The binder covered a mixed surface of strands, helices and loops on a DUF4440 domain-containing protein from Clostridium, where aromatic and aliphatic side chains lay among polar and charged ones.

Target sequence: MLEKTILNLEKQLLDPVVRKTPEKLREFLSEDFIEFCSSGTIYRYNPNDTFFEENVSFKIMNFTCAELTEGYALATYKVDKIYEKENTIKSSIRSSIWKLIDSKWKMIFHQGTLIK

Starting nanobody: ELQLVESGGGLVQAGGSLTVSCAASGDLSNAEKAGWSRQAPGKERELVAEIKNSGTTNYADTVKGRFTISRDNAKNTLYLQMNSLKPEDTAMYYCAALLTFLGSSTIHWGQGTQVTVSG

Predicted starting complex, target first:
């Protein structure tokens, strides 16, 4: 139940239409959302930002989800980022923390680590 | 949407110096890296200098030792100090910043500032 719910939200965040649309992104991300990027950069959410990259797709693998406490979920998974034109793949392992806010799950934290 | 606005371009004599600036509308510390590229008439845009969030810099061979990139995060401003300018440095200079978020990378460009080196 929780695992399927959170997996579906993670998949929706990878949808290009969601990533292009600030209003849709705000439905998934908390106002205080922070990401520790694979590069070591800390991204602090700006609600007017959009993040679309042409000719890429993502594949989620090895998805697990645990409820840490009531209203808090930890998701961990592997992502293959597929560069469609070059037919190359960059892989990473990811973690996300989701919080139940006003009856909706929102991501409050994300971290990616490149698999080299 | 992150906006980048360059300024400080102009006409300068060969051997002279010039600093160009790039003001960002948002938090430049969110950027994985930022930098300057240039495009001369009839040529392709080329990377001139970049600075990563770590502070690590990289320069094109043609400008090493003459140009210095720096960033002031408090002012959300990126700088390029250009010394010992040559006519070959004449180009439109563009500021750029790379943001990465949930696995996607997006490069944001400014509109450019013209640098013309005469003599």
């Amino acid at each position: 139940m929780l695992e399927k719910t959170i997996l579906n939200l993670e998949k929706q965040l990878l949808d290009p239409v969601v990533r292009k649309t600030p209003e849709k992104l705000r439905e998934f991300l908390s106002e205080d959302f922070i990401e520790f990027c694979s590069s070591g950069t800390i991204y602090r959410y700006n609600p007017n930002d959009t993040f679309f990259e042409e000719n890429v797709s993502f594949k989620i693998m090895n998805f697990t989800c645990a409820e840490l406490t009531e209203g808090y979920a930890l998701a961990t998974y592997k992502v293959d980022k597929i560069y469609e034109k070059e037919n190359t793949i960059k892989s990473s392992i990811r973690s996300s923390i989701w919080k139940l806010i006003d009856s909706k799950w929102k991501m409050i934290f994300h971290q990616g680590t490149l698999i080299k | 949407e992150l906006q980048l606005v360059e300024s400080g371009g102009g006409l300068v004599q060969a051997g002279g110096s010039l600093t160009v600036s790039c003001a960002a509308s948002g938090d430049l510390s969110n950027a994985e890296k930022a930098g300057w590229s240039r495009q001369a008439p009839g040529k392709e845009r080329e990377l001139v200098a970049e600075i990563k969030n770590s502070g690590t810099t990289n320069y094109a061979d043609t400008v090493k030792g003459r140009f210095t990139i720096s960033r002031d995060n408090a002012k959300n401003t990126l700088y390029l100090q250009m010394n010992s300018l040559k006519p070959e440095d004449t180009a439109m200079y563009y500021c750029a910043a790379l943001l990465t978020f949930l696995g996607s990378s997006t490069i944001h460009w400014g509109q450019g500032t013209q640098v013309t080196v005469s003599g």

All structures and binding effects described here were computed, not measured. Each mutant was built on the best design so far, the incumbent, and ranked against it.

## Mutant 1: L102E

The L102E variant was predicted to bind the target less well. In CDR3, Leu102 had packed against target Leu13 and His110. Glutamate gained a salt bridge to target Arg19, but lost Leu13 and sat near the like charge of target Glu10. Repulsion and poorer hydrophobic packing may have outweighed the bridge.

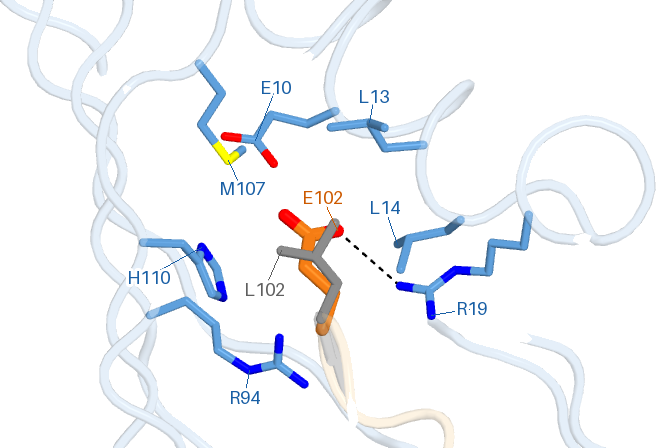
L102E near target Glu10, Leu13 and Arg19, with the old side chain gray, the new one orange and target residues blue. Here and below, any dashes link polar atoms that lie close in one sampled model; a bond that most other predictions lack is treated as absent in the text.

## Mutant 2: N30H

With N30H, the binder was predicted to bind far more weakly than the incumbent. Asn30 in CDR1 had rested on target Tyr43 and hydrogen-bonded to the backbone of target Arg44. The mutant could not be placed reliably, so a poor fit of the larger ring was only a guess.

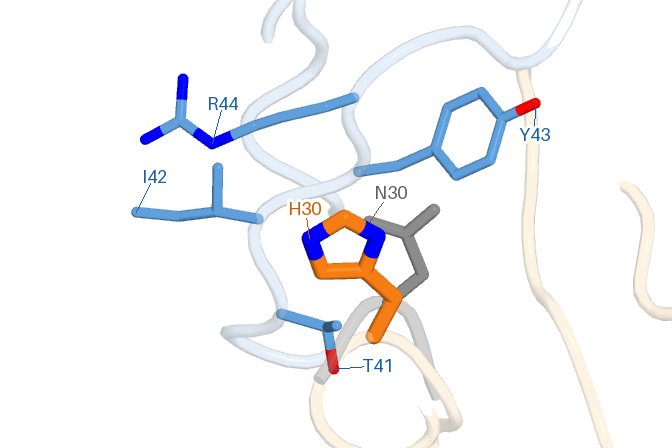
N30H beside target Tyr43 and Arg44.

## Mutant 3: T106S

T106S brought a predicted affinity gain and was carried forward. This CDR3 residue lost a methyl group, and its hydrogen bond moved from the backbone of target Phe52 to that of Thr50. The smaller side chain may have settled more easily against this target loop.

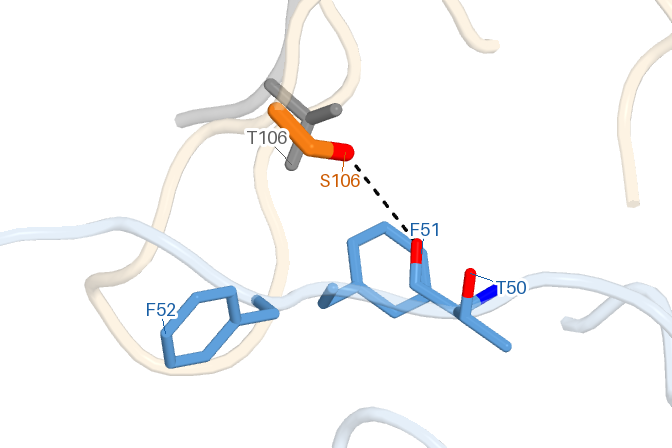
T106S beside target Thr50, Phe51 and Phe52.

## Mutant 4: E32D

The E32D variant was expected to bind about equally well, and the incumbent stayed. Glu32 in CDR1 had leaned on target Ser39, while the shorter aspartate hydrogen-bonded to target Ser39 and Thr41. These bonds may have done little more than replace bonds to water.

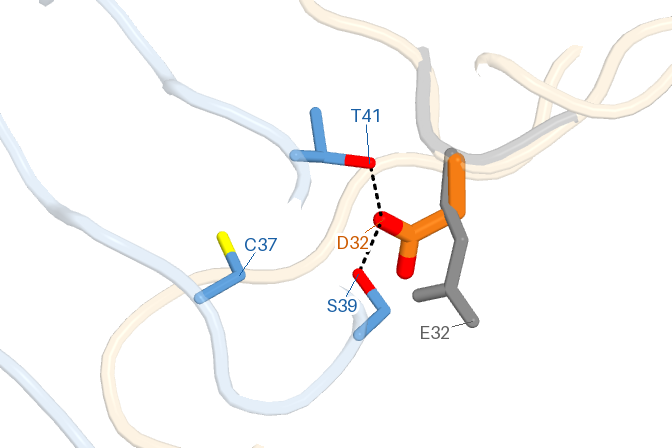
E32D with target Ser39 and Thr41.

## Mutant 5: F101P, S105T, S106Y

Combining F101P, S105T and S106Y in CDR3 gave weaker predicted binding. Phe101 had contacted target Leu25, Leu29, Phe33, Tyr43 and Phe51. Proline kept the last two and added target Cys37, but lost a backbone hydrogen bond to target Arg19. Thr105 added a hydrogen bond to target Glu53, whereas Tyr106 gave up the bond to target Thr50 and only grazed Asp49. The binder also shifted, losing its Asn30 contacts while its Asp27 formed a salt bridge with target Arg44. No single edit could be blamed.

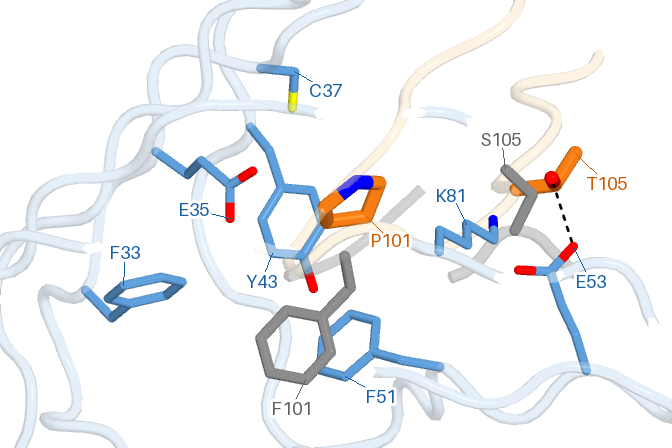
F101P and S105T with target Phe33, Tyr43, Phe51 and Glu53.

## Mutant 6: T100V, F101L, S104I

T100V, F101L and S104I together raised predicted affinity, and all three CDR3 edits were kept. Ile104 traded serine's hydrogen bond to target Arg19 for packing against target Arg19, Phe51, Phe52 and Phe58, a largely aromatic patch suited to a hydrophobic side chain. Val100, like threonine, made only light contact, and Leu101 no longer reached target Leu29. The new packing was a plausible source of the gain, though this mutant did not isolate it.

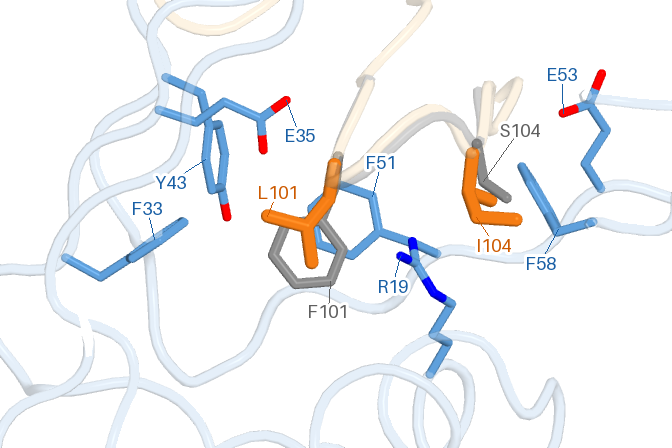
F101L and S104I with target Arg19, Phe33, Phe51 and Phe58.

## Mutant 7: L99I

The L99I variant was computed to bind far worse. In CDR3, isoleucine kept leucine's contact with target Phe51 and added Tyr43, while binder Leu101 lost touch with target Leu25. Branching nearer the backbone may have strained the loop, but the contacts did not explain so large a drop.

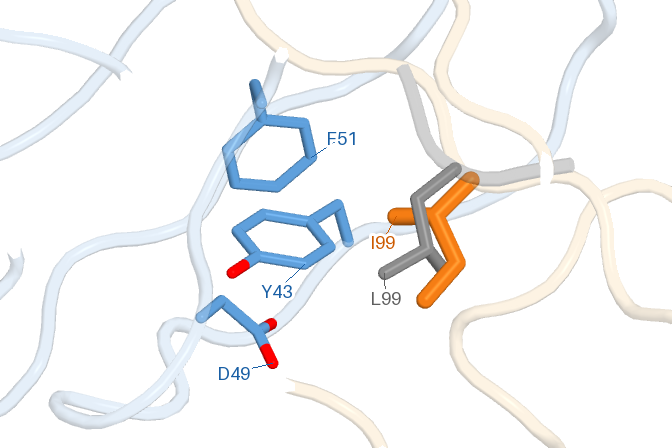
L99I beside target Tyr43 and Phe51.

## Mutant 8: L102V, G103S, S106G

A binder carrying L102V, G103S and S106G was predicted to bind much more weakly. In the incumbent's CDR3, Leu102 lay against target Leu13, Met107 and His110, the Gly103 backbone hydrogen-bonded to target Lys81, and Ser106 engaged target Phe51 and Phe52. Shortening two side chains could have removed contacts, but no dependable model of the complex emerged to confirm this.

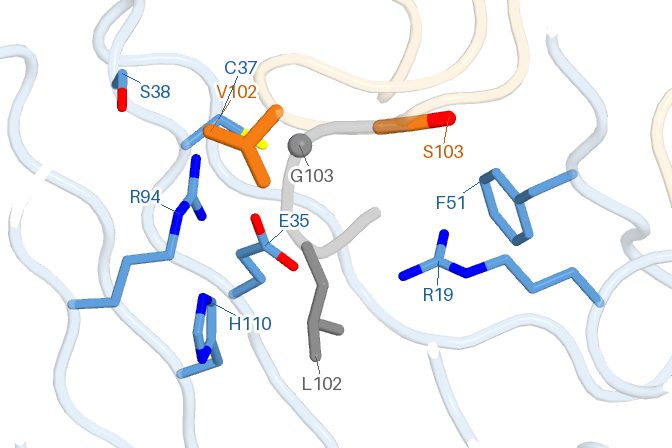
L102V and G103S laid onto the incumbent's pose, near target Glu35, Arg94 and His110.

## Mutant 9: L101F

L101F produced a gain in predicted affinity, and the mutant became the incumbent. The restored phenylalanine reached target Leu29 as well as Leu25, Phe33 and Phe51, though the contact with target Tyr43 and the backbone bond to Arg19 disappeared. The ring probably filled this hydrophobic pocket better. By inference, mutant 6 owed its gain to T100V, S104I or both.

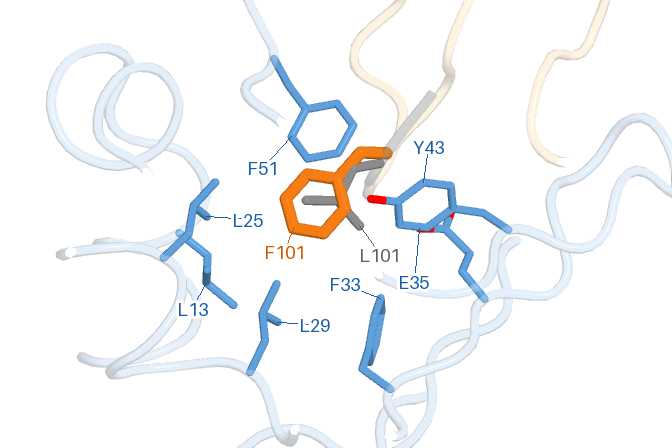
L101F among target Leu25, Leu29, Phe33 and Phe51.

## Mutant 10: S105Q

The S105Q variant was expected to bind about equally and was not kept. Both residues at this CDR3 position hydrogen-bonded to target Glu53 through their backbone, which likely made the side chain less important.

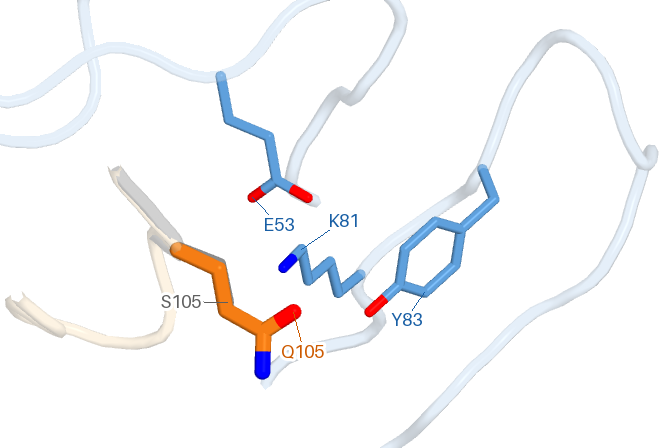
S105Q near target Glu53 and Lys81.

## Mutant 11: G103D

With G103D, modelled binding was about as strong as the incumbent's, so glycine stayed. Aspartate preserved the backbone bond to target Lys81, packed against target Phe58, Lys81 and Arg94, and formed a salt bridge with that arginine. The cost of stripping water from a carboxylate may have offset these additions, and binder Glu32 also lost contact with target Thr41.

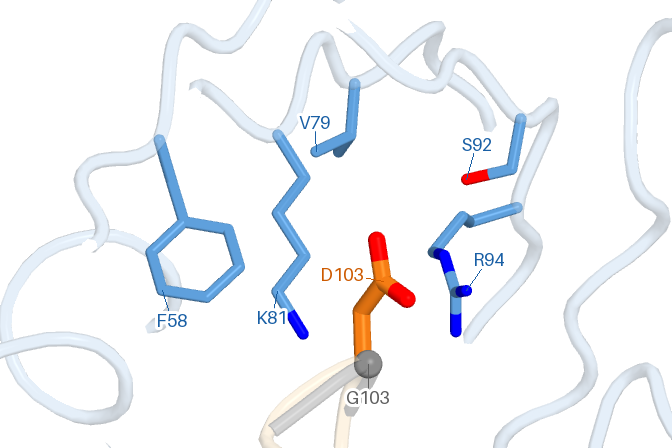
G103D with target Phe58, Lys81 and Arg94.

## Mutant 12: L102M

L102M left predicted affinity roughly level, and leucine was retained. Methionine touched the same target residues, Leu13, Leu14, Met107 and His110, and added a backbone hydrogen bond to target Arg94. A flexible hydrophobic chain of similar size apparently served equally well.

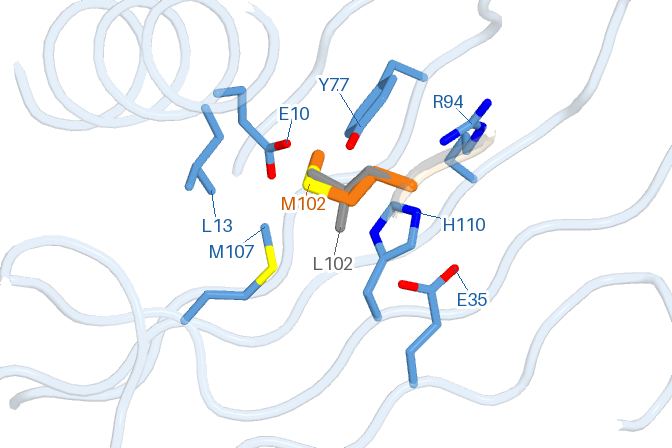
L102M among target Leu13, Met107 and His110.

## Mutant 13: S29A, L102G, G103L

The variant with S29A, L102G and G103L was predicted to bind far worse. Ser29 in CDR1 had only brushed target Thr41 and Ile42. In CDR3, the edits removed the well-packed Leu102 side chain and added bulk next to it. Either change could have hurt, but the complex was too uncertain to assign a cause.

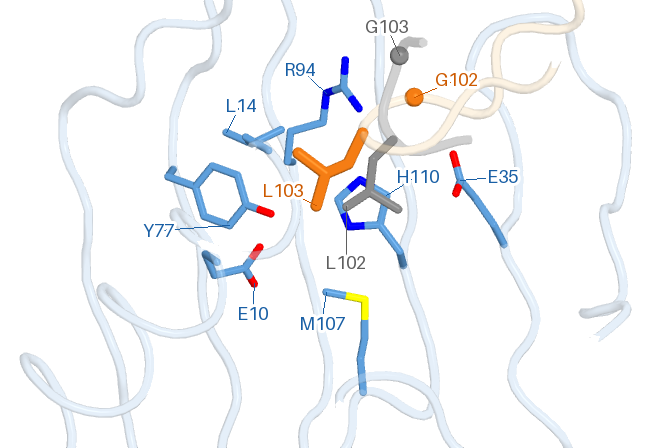
L102G and G103L near target Leu14, Arg94 and His110.

## Mutant 14: I104Y

The I104Y binder was computed to bind more weakly than the incumbent. Tyrosine kept isoleucine's packing partners and added a hydrogen bond to the backbone of target Leu14. Elsewhere, binder Phe101 gained target Tyr43 and binder Glu32 lost target Thr41. These contacts gave no clear explanation, though the larger, more polar ring may have fitted less comfortably.

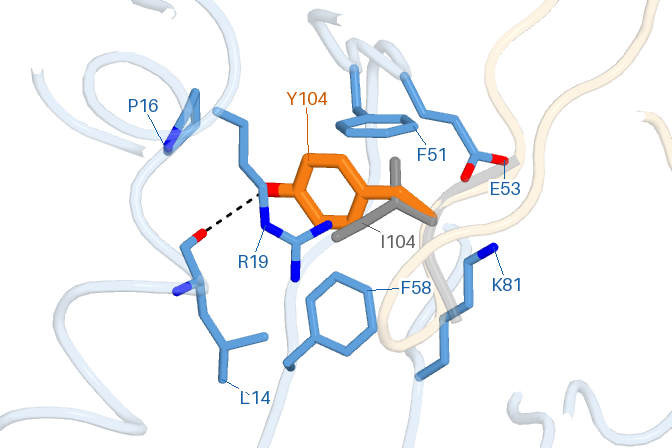
I104Y with target Leu14, Arg19, Phe51 and Phe58.

## Mutant 15: F101M

F101M led to a loss of predicted affinity. Methionine held on to target Leu29, Phe33 and Phe51 and picked up Tyr43, but missed Leu25. Like leucine, it seemed to fill the pocket less well than a broad, rigid ring.

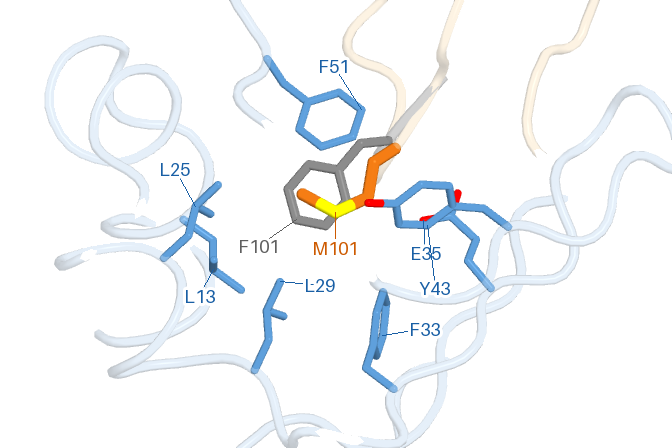
F101M among target Leu25, Leu29, Phe33 and Tyr43.

## Mutant 16: F101G

The F101G variant was expected to bind far worse. All packing from this position onto target Leu25, Leu29, Phe33 and Phe51 vanished. A backbone hydrogen bond to target Arg19 appeared, presumably poor compensation for an empty hydrophobic pocket.

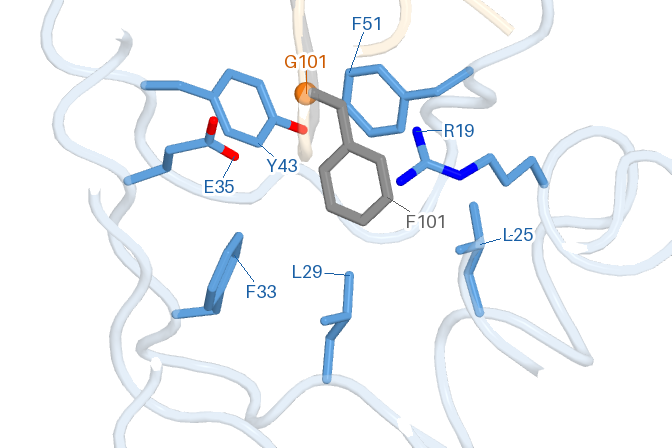
F101G with target Arg19, Leu25, Leu29 and Phe33.

## Mutant 17: G26S, L99R, F101W

With G26S, L99R and F101W, predicted binding was much weaker than the incumbent's. Gly26 in CDR1 had scarcely met target Asn46. Arginine introduced a charge where Leu99 had rested on target Phe51, and tryptophan may have been too large to replace Phe101. No trustworthy binding geometry was obtained, and the effects could not be separated.

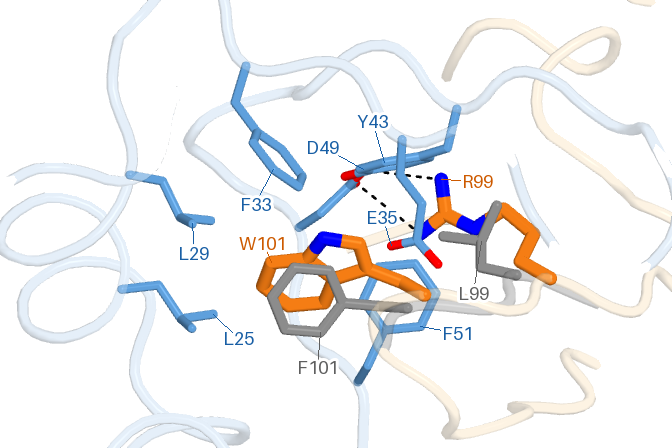
L99R and F101W near target Phe33, Tyr43 and Phe51.

## Mutant 18: L102I

L102I lowered predicted affinity. Isoleucine kept the backbone bond to target Glu35 and the contacts with Met107 and His110, but no longer reached target Leu13 or Leu14. Leucine and methionine both did, suggesting that shape and reach mattered alongside hydrophobicity.

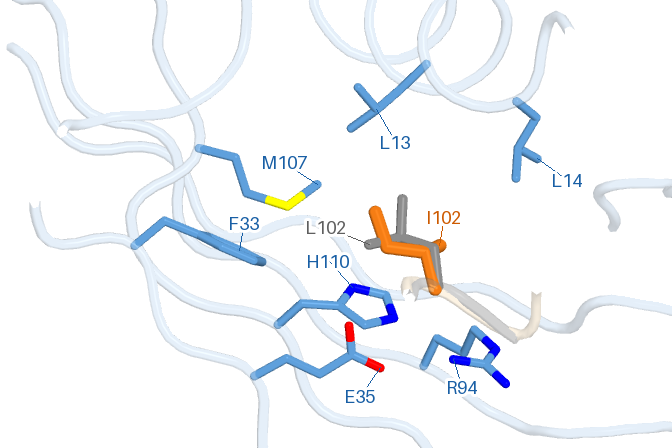
L102I with target Leu13, Leu14, Met107 and His110.

## Mutant 19: N30Y

The N30Y variant was predicted to bind less well. Tyrosine still lay against target Tyr43, but lost asparagine's packing on target Arg44 and the hydrogen bond to its backbone. Taken with N30H, this suggested that the target strand suited a compact amide better than a ring.

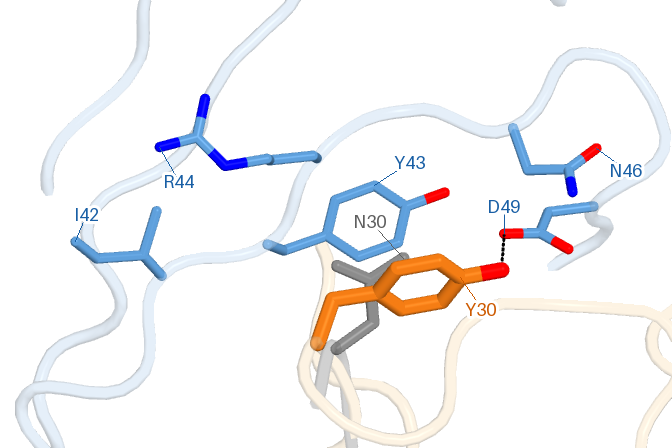
N30Y beside target Tyr43 and Arg44.

## The final design

Mutant 9 ranked best overall. It differed from the start by T100V, S104I and T106S, was predicted to bind far better, and had a confidently modelled interface.

Final sequence: ELQLVESGGGLVQAGGSLTVSCAASGDLSNAEKAGWSRQAPGKERELVAEIKNSGTTNYADTVKGRFTISRDNAKNTLYLQMNSLKPEDTAMYYCAALLVFLGISSIHWGQGTQVTVSG

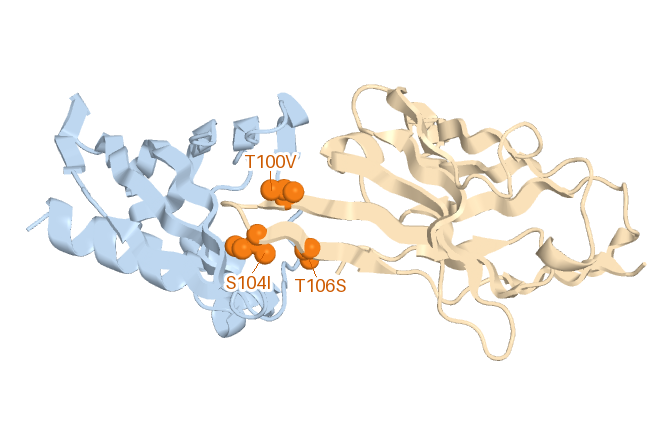
The final complex, with the target pale blue, the binder pale orange and the T100V, S104I and T106S side chains as orange spheres.

## What the target wanted

The predictions favored a hydrophobic CDR3 with closely matched shapes. Binder position 101 did best with phenylalanine, against target Leu25, Leu29, Phe33 and Phe51. Position 102 suited leucine or methionine, which reached target Leu13 and Leu14. Binder Leu99 and Ile104 also gathered around target Phe51, and Val100 rested on target Cys37, although the contributions of Val100 and Ile104 were never separated.

Around this core, the models preferred small polar residues, binder Asn30 and Ser106, that hydrogen-bonded to the target backbone. Binder positions 32, 103 and 105 tolerated the single edits tried, but extra polar contacts there brought no predicted gain. The predictions argued against rings at binder position 30, isoleucine at 99 or 102, a negative charge at 102, tyrosine at 104, and smaller or more flexible replacements for Phe101.